The target was the bacterial UPF0102 protein H0V09_08110.

Target sequence: MTPDGLCHGARELGNDGESAAALYLESRGFRIAARNLRIGRTEVDLVARKRGTLVFCEVKTRRSARLGLPELAVNARKQQRLLRAAAAYLARHPPAGEVRFDVISVVEDDRGHLRVRHIEGAFRPW

Starting minibinder sequence: MSKQQKLYLFLMEQLLKEPGFEEKLKKNFPKLYEKVQKQRKKPDKDIKKVWEEFTKVYREFMQ

A model of the two together, with the target as the first chain:
């Protein structure tokens, strides 16, 4: 229960990094096409669309109490799984334009507030 | 080659790597397989239509 009807608490955002990433993308003009999409042996955290661009997003969540910035690289094995998941998705949802793979970093600070970073085009397989 | 053609080629290549799929496509759908191979060699305006036929067969294979 929020005290004044406005959402101010970090608790409402602090334990769902994927929700924070989705809200971020929507604020940037994307429409969320799918969440936690399971295809075969793999899962895509978020699929989003803006104009003719379709974006497959990997969401990385961590608490900022750890030292340093989060690792934003997607290792080669994960890249291959995301690429196959994207191909399978597009078998059912033909692309209208560009396809891109992004990483969204969601870091919870010491006060429980979520900070979002968006790495557009984190890797390009073609 | 256009950006869209590059995308369709890449996606077909990824799906052909599914174990057993290329063999089944070649055996059971030889005319479609020939169209796919033609697009891989020289992409043209028909690549979207080929992709659509290709993905129908892929989806049945993955049932």
């Amino acid at each position: 229960m929020t005290p004044d009807g406005l959402c101010h608490g970090a608790r409402e955002l602090g334990n769902d990094g994927e929700s924070a990433a989705a809200l971020y993308l929507e604020s940037r003009g994307f429409r969320i096409a799918a969440r936690n999409l399971r295809i075969g042996r793999t899962e895509v955290d978020l699929v989003a669309r803006k104009r003719g661009t379709l974006v497959f997003c990997e969401v990385k969540t961590r608490r900022s109490a750890r030292l340093g910035l989060p690792e934003l690289a997607v290792n080669a094995r994960k890249q291959q799984r995301l690429l196959r998941a994207a191909a399978a998705y597009l078998a059912r949802h033909p692309p209208a334009g560009e396809v891109r793979f992004d990483v969204i970093s969601v870091v919870e600070d010491d006060r429980g507030h979520l900070r979002v970073r968006h790495i557009e085009g984190a890797f390009r397989p073609w | 080659m256009s950006k869209q053609q590059k995308l369709y080629l890449f996606l077909m290549e990824q799906l052909l790597k599914e174990p057993g799929f290329e063999e089944k496509l070649k055996k059971n759908f030889p005319k479609l397989y020939e169209k796919v191979q033609k697009q891989r060699k020289k992409p043209d305006k028909d690549i979207k239509k080929v992709w659509e036929e290709f993905t129908k067969v892929y989806r049945e294979f993955m049932q």

Every structure and every effect on binding reported here was predicted computationally, and none was measured.

## Round 1: positions 4 and 58

The binder changes Q4D/Y58A ranked worse than the starting design, which remained the incumbent. Q4, in helix 1, had grazed the target's A96 and G97, while Y58, in helix 4, lay at the edge of the target's A88 and A91. The variant could not be placed reliably on the target. Losing the aromatic ring may have removed support from helix 4, but such light contacts offered little explanation.

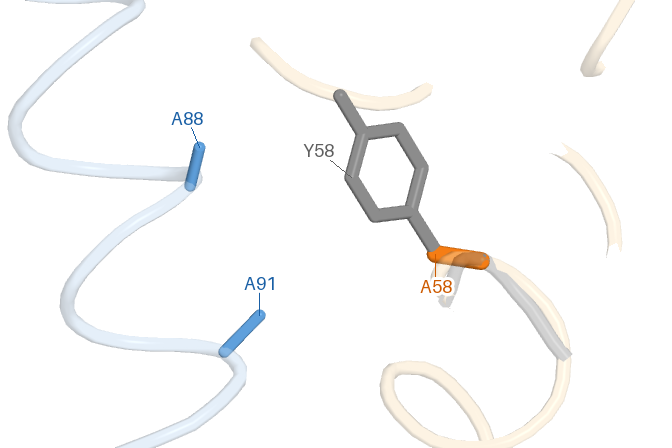
Y58A near target residues A88 and A91, with the variant laid onto the earlier pose, the old side chain gray, the new one orange and the target's residues blue. In every panel, a dashed line is a polar contact in that particular model; some don't hold up in repeat predictions, and the text doesn't count them.

## Round 2: positions 7, 8 and 15

L7Y/Y8R/L15A was predicted to impair binding and was discarded. All three helix 1 residues had made nonpolar contacts with the target: L7 with P95, V99 and W126, Y8 with P95, and L15 with A87. The variant had no dependable binding mode. Added bulk, a new charge and a shortened side chain could each have disturbed this packing.

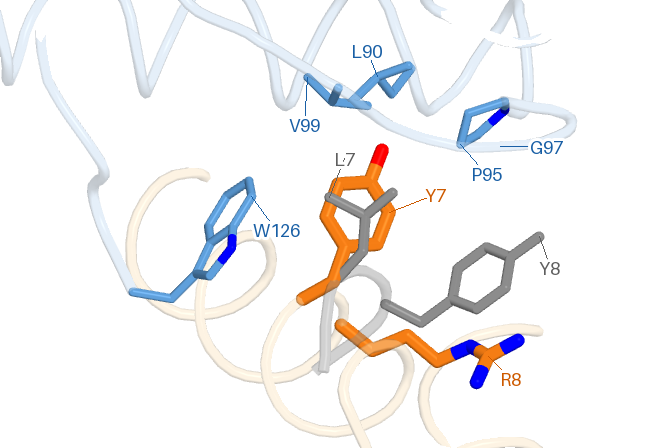
L7Y and Y8R with target residues L90, P95, G97, V99 and W126.

## Round 3: positions 7 and 46

With L7Q/D46E, the design ranked far better and became the incumbent. Q7 gave up leucine's contact with the target's P95, stayed against V99 and W126, and added hydrogen bonds to the backbone of G97 and V99. Glutamine plausibly suited this site because its methylenes can rest on nonpolar groups while its amide pairs with exposed backbone.

Elsewhere, the binder's K6 and L11 gained contact with the target's W126 and Q14 reached R84, although F10 left L83. Position 46, in helix 4, had no lasting target contact as either acid. Q7 was therefore the likelier source of the gain, though it was not tested alone.

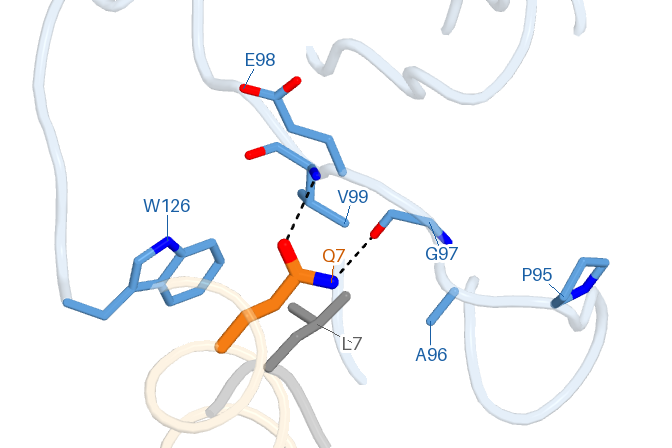
L7Q beside the target's P95 to V99 segment and W126.

## Round 4: positions 15 and 51

L15V/W51L was predicted to destabilize the complex severely, so the incumbent stood. The binder's L15 had rested against the target's A87, and W51, in helix 4, against L90. Both replacements were hydrophobic but smaller, and no reliable pose emerged. They may have been too short to reach the target helix, and valine also favors helical structure less than leucine does.

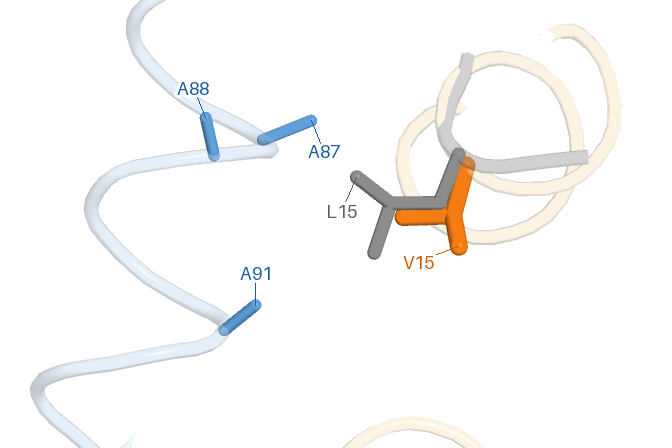
L15V near target residues A87, A88 and A91, with the variant laid onto the earlier pose.

## Round 5: positions 6, 7 and 59

The K6V/Q7M/R59D variant ranked far worse and was dropped. V6 still touched the target's W126, and M7 still met V99 and W126, but methionine could not reproduce glutamine's backbone hydrogen bonds. In helix 4, R59 had hydrogen-bonded to the backbone of the target's A91 and lain against A91 and R92, whereas D59 formed a salt bridge with R92 instead.

The binder also lost the contacts of Q14 with R84 and Y58 with A91, while regaining that of F10 with L83. The new charge pair apparently did not compensate for the lost hydrogen bonds and packing.

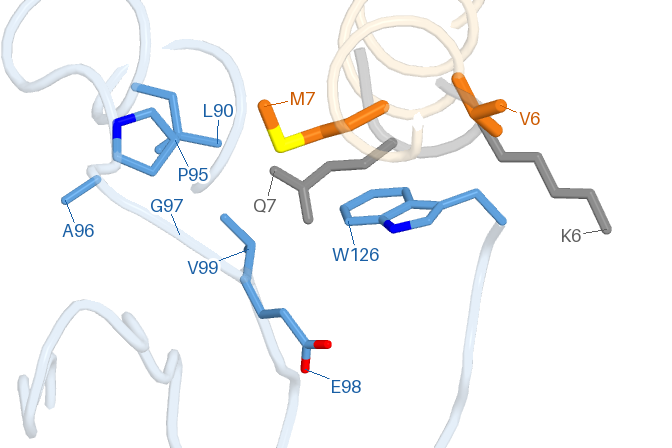
Q7M and K6V with the target's L90, P95 to V99 segment and W126.

## Round 6: positions 4, 6 and 18

Q4R/K6L/E18Y was predicted to improve binding, and all three changes passed into the new incumbent. Where Q4 had only brushed the target's A96, the longer R4 lay against G97. L6 kept lysine's contact with the target's W126, offering the indole ring a wholly nonpolar partner. Loop position 18 made no persistent target contact before or after. Better packing near the start of helix 1 was a reasonable interpretation, but the contributions could not be separated.

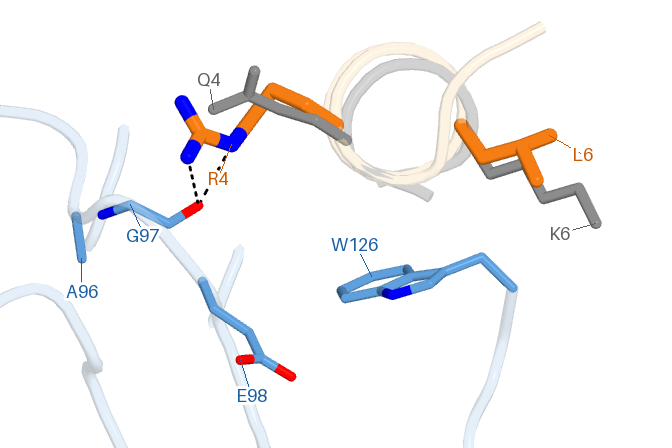
Q4R and K6L beside target residues A96, G97, E98 and W126.

## Round 7: positions 3 and 48

K3W/K48N was predicted to be harmful, and neither change was kept. In helix 1, K3 had sat near the like-charged R124 of the target. W3 removed that pairing and leaned on the target's E98, but the binder's L11 lost contact with L90. Position 48, in helix 4, stayed clear of the target. The bulky ring may have shifted helix 1 enough to outweigh any electrostatic relief.

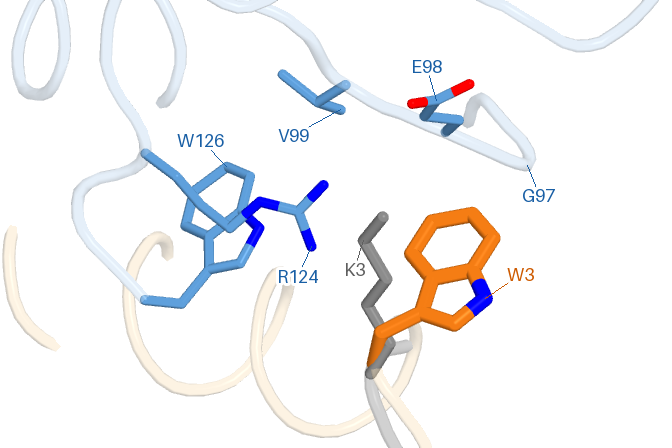
K3W among target residues G97, E98, V99, R124 and W126.

## Round 8: positions 3, 10 and 51

K3R/F10V/W51Y ranked far below the incumbent and was set aside. The binder's K3 had been near the target's R124, F10 in helix 1 had covered P125 and W126, and W51 had met L90. None of their replacements held a stable target contact. The pose shifted, breaking the contact of R4 with the target's G97 and the hydrogen bonds from Q7 to V99 and from Q14 to Q80. Shrinking two aromatic residues may have loosened the fit in this sequence, although R3 could also have contributed.

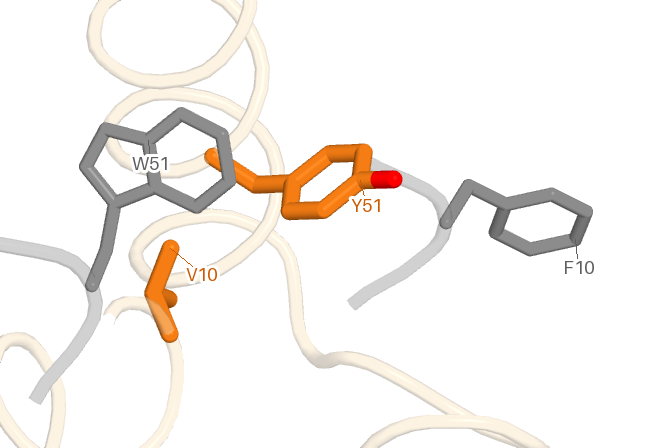
F10V and W51Y, with the old binder laid onto the new pose and no target residue close enough to be drawn.

## Round 9: positions 4 and 59

R4H/R59A was predicted to impair binding greatly, leaving the incumbent in place. The two binder arginines had engaged separate parts of the target, R4 at G97 and R59 at A91 and R92. Without them, the docking was uncertain. Alanine, like aspartate in round 5, could not donate a side-chain hydrogen bond to the A91 backbone, a possible common cause of the two results.

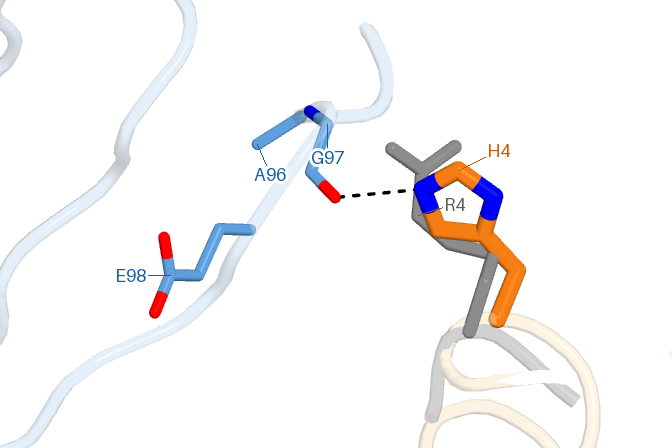
R4H beside target residues A96, G97 and E98.

## Round 10: positions 4, 7 and 55

R4I/Q7L/T55Y also ranked far worse and was not retained. Besides replacing the arginine beside the target's G97, it removed the amide that had bonded to the V99 backbone. In helix 4, it put a large ring where T55 had fitted against the target's A91. No trustworthy pose was obtained, so lost polar bonding and crowding remained conjectures.

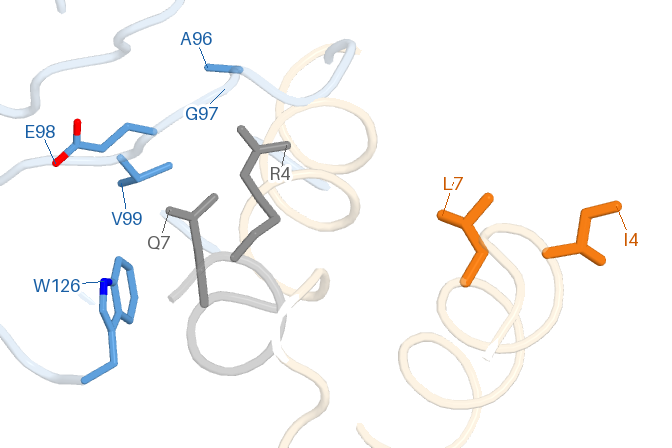
Q7L and R4I near the target's A96 to V99 segment and W126, with the variant laid onto the earlier pose.

## Round 11: positions 3, 8 and 15

For K3E/Y8Q/L15I, the prediction was a strongly destabilized complex, and the incumbent was kept. E3 might have complemented the target's R124, and the binder's Y8 no longer had a regular target contact to lose, yet the variant found no well-defined placement. Isoleucine, branched nearer the backbone, may have fitted the target's A87 less well than L15 had. Alternatively, E3 may have been repelled by the target's E98.

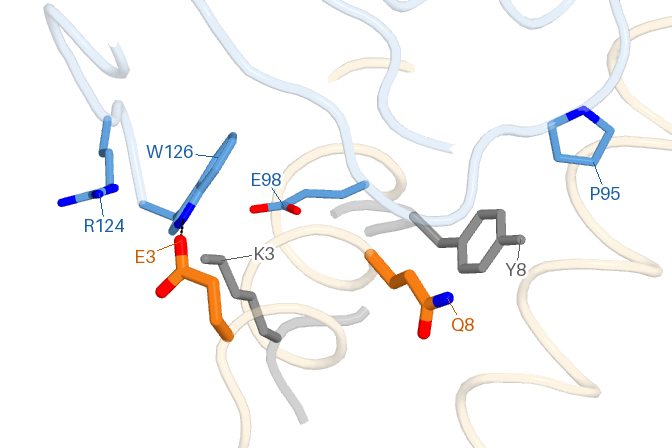
K3E and Y8Q with target residues P95, E98, R124 and W126.

## Round 12: positions 8, 14 and 51

Y8F/Q14D/W51S was predicted to be very harmful and was rejected. Although the binder's Y8 was not engaged, Q14 in helix 1 had hydrogen-bonded to the target's Q80 while lying across L83, R84 and A87, and W51 had contacted L90. The variant's position on the target was unresolved. Aspartate would shorten the reach toward Q80 and bring a charge near nonpolar residues, while serine would remove most of the bulk at position 51.

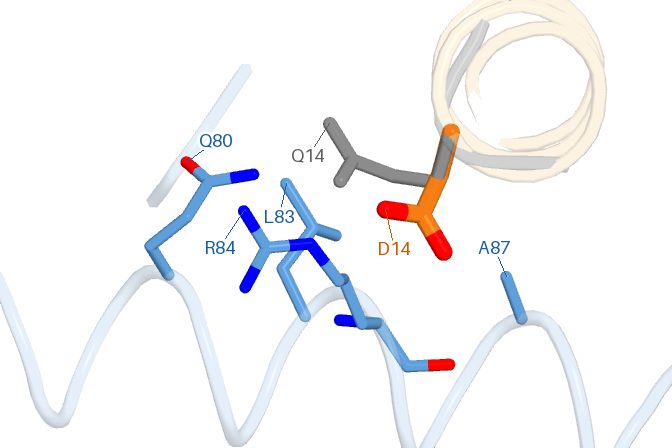
Q14D near target residues Q80, L83, R84 and A87, with the variant laid onto the earlier pose.

## Round 13: positions 14, 17 and 48

Q14N/K17Q/K48T ranked much worse, with no reliable binding mode, and the incumbent was unchanged. The binder's K17, in helix 1, had only skimmed the target's Q80, and K48 had no sustained contact, so suspicion fell on position 14. Asparagine preserved the amide but was one methylene shorter. Together with round 12, this suggested that bonding to Q80 while covering L83 and R84 required sufficient reach.

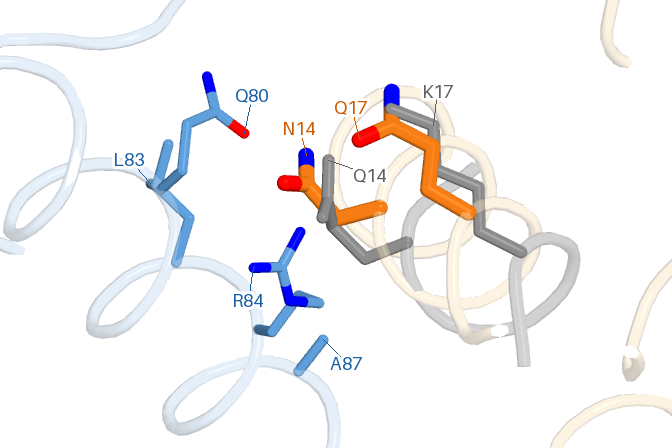
Q14N and K17Q with target residues Q80, L83, R84 and A87.

## Round 14: positions 4, 7 and 62

R4K/Q7W/M62K was predicted to destabilize the complex markedly and was not carried forward. The binder's R4 had touched the target's G97, Q7 had nestled against V99 and W126, and M62, in helix 4, had lightly met R92. The variant could not be docked with confidence. Tryptophan may have been too large for the space glutamine occupied, and K62 would have added positive charge near R92.

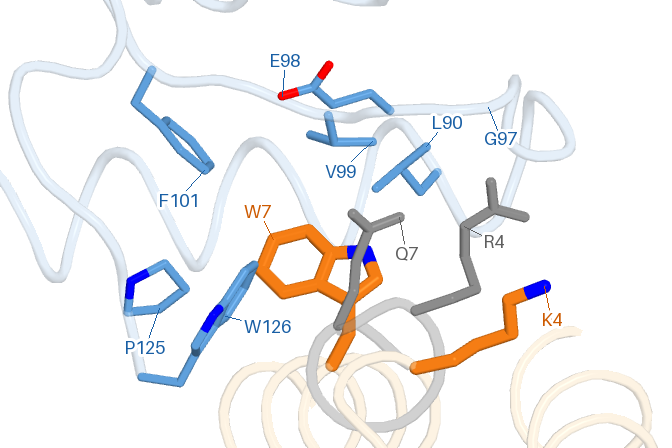
Q7W and R4K among target residues including G97, V99, F101 and W126.

## Round 15: positions 10, 14 and 51

F10V/Q14H/W51Y was predicted to improve binding substantially and replaced the incumbent. H14 kept the hydrogen bond to the target's Q80 and the contacts with L83 and R84, though not A87. V10 retained the target's W126 but not P125, and Y51 only grazed L90 and A91. The binder's K3 gained contact with W126, while R4 loosened from G97 and Q7 lost both its hydrogen bond and its packing with V99.

F10V and W51Y had also appeared in round 8, accompanied by K3R rather than Q14H. The contrast suggested that H14 was helpful, that R3 had been harmful, or both. Histidine's rigid ring may have combined polar bonding and packing particularly well, but the contacts alone did not explain so large a gain.

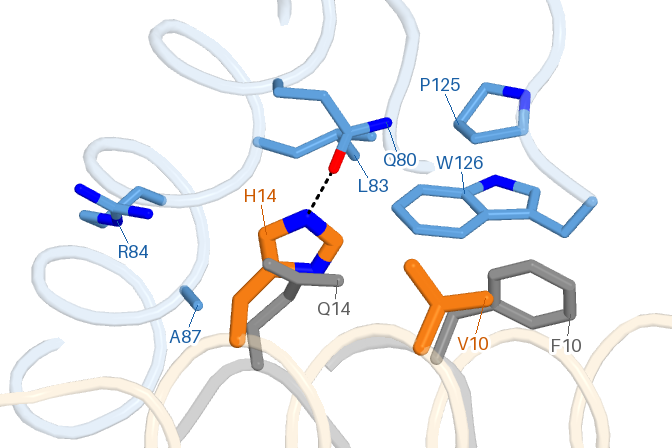
Q14H and F10V with target residues Q80, L83, R84, A87, P125 and W126.

## Round 16: positions 4, 7 and 62

R4K/Q7V/M62P ranked far worse than the new incumbent and was discarded. The binder's R4 had been marginal at the target's P95 and G97, as had M62 at R92, whereas Q7 had lain against W126. No convincing pose resulted. Valine may have fitted poorly beside W126, and proline could have frayed the end of helix 4.

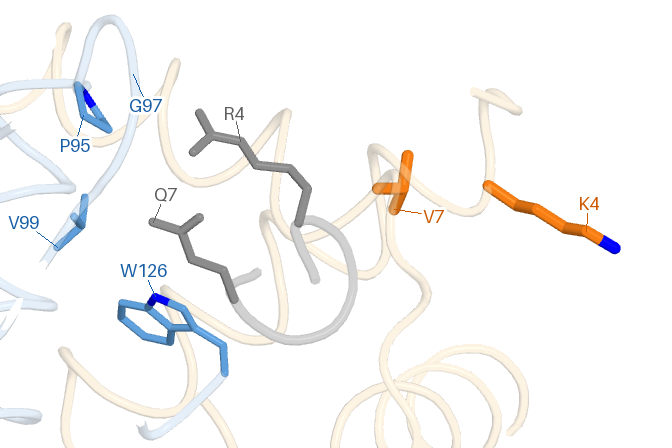
Q7V and R4K near target residues P95, G97, V99 and W126, with the variant laid onto the earlier pose.

## Round 17: positions 7 and 55

Q7L/T55A was predicted to weaken binding sharply, and the incumbent was retained. The binder's Q7 had contacted the target's W126, and T55 had contacted A91, but the variant had no secure placement. Alanine may have left a gap at A91. Because Q7 had already lost its backbone hydrogen bonds, their removal could not account for this result.

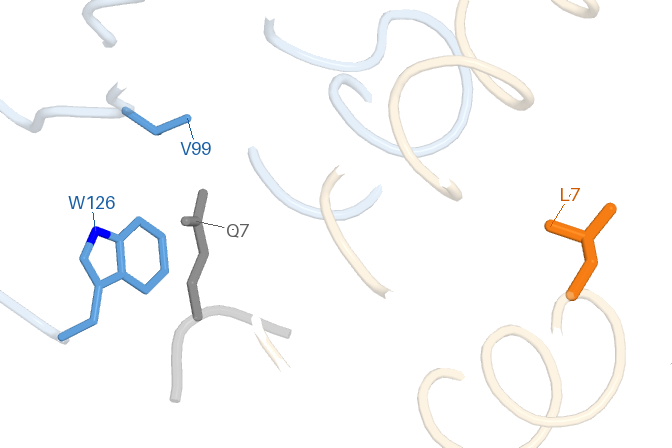
Q7L near target residues V99 and W126, with the variant laid onto the earlier pose.

## The final design and the target's preferences

The best design was that of round 15, carrying Q4R/K6L/L7Q/F10V/Q14H/E18Y/D46E/W51Y. It ranked far better than the starting design and had a confidently predicted interface.

Final sequence: MSKRQLQYLVLMEHLLKYPGFEEKLKKNFPKLYEKVQKQRKKPDKEIKKVYEEFTKVYREFMQ

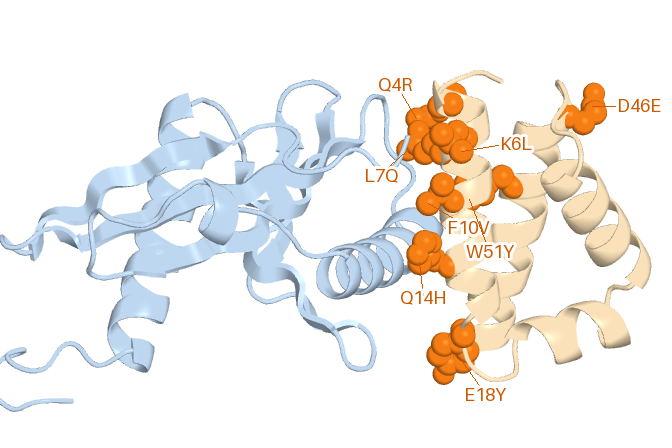
The final complex, with the target pale blue, the binder pale orange and the side chains that differ from the start shown as orange spheres.

The predictions favored a binder that surrounded the target's W126 while covering the helix from Q80 to R92. The binder's K3, L6, Q7, V10 and L11 all contacted W126, and L11 also reached A87 and L90. Medium-sized aliphatic residues suited positions 6, 10 and 11. Position 7 favored the slender, polar glutamine, since every variant replacing it with a hydrophobic residue ranked far worse.

Along the target helix, the predictions favored a hydrogen-bonding residue with enough reach at binder position 14, with histidine in the best design, and leucine at 15 against A87 and A88. Helix 4 covered the target's A91 with the compact T55 and the aromatic Y58, while R59 bonded to its backbone and lay along R92.

Disfavored variants included those that shortened position 14 to aspartate or asparagine, replaced L15, T55 or R59, or put a small nonaromatic residue at 51. Because changes were always made in combination, these preferences remained inferences, and the differing outcomes with F10V/W51Y showed how much a prediction could depend on the accompanying changes.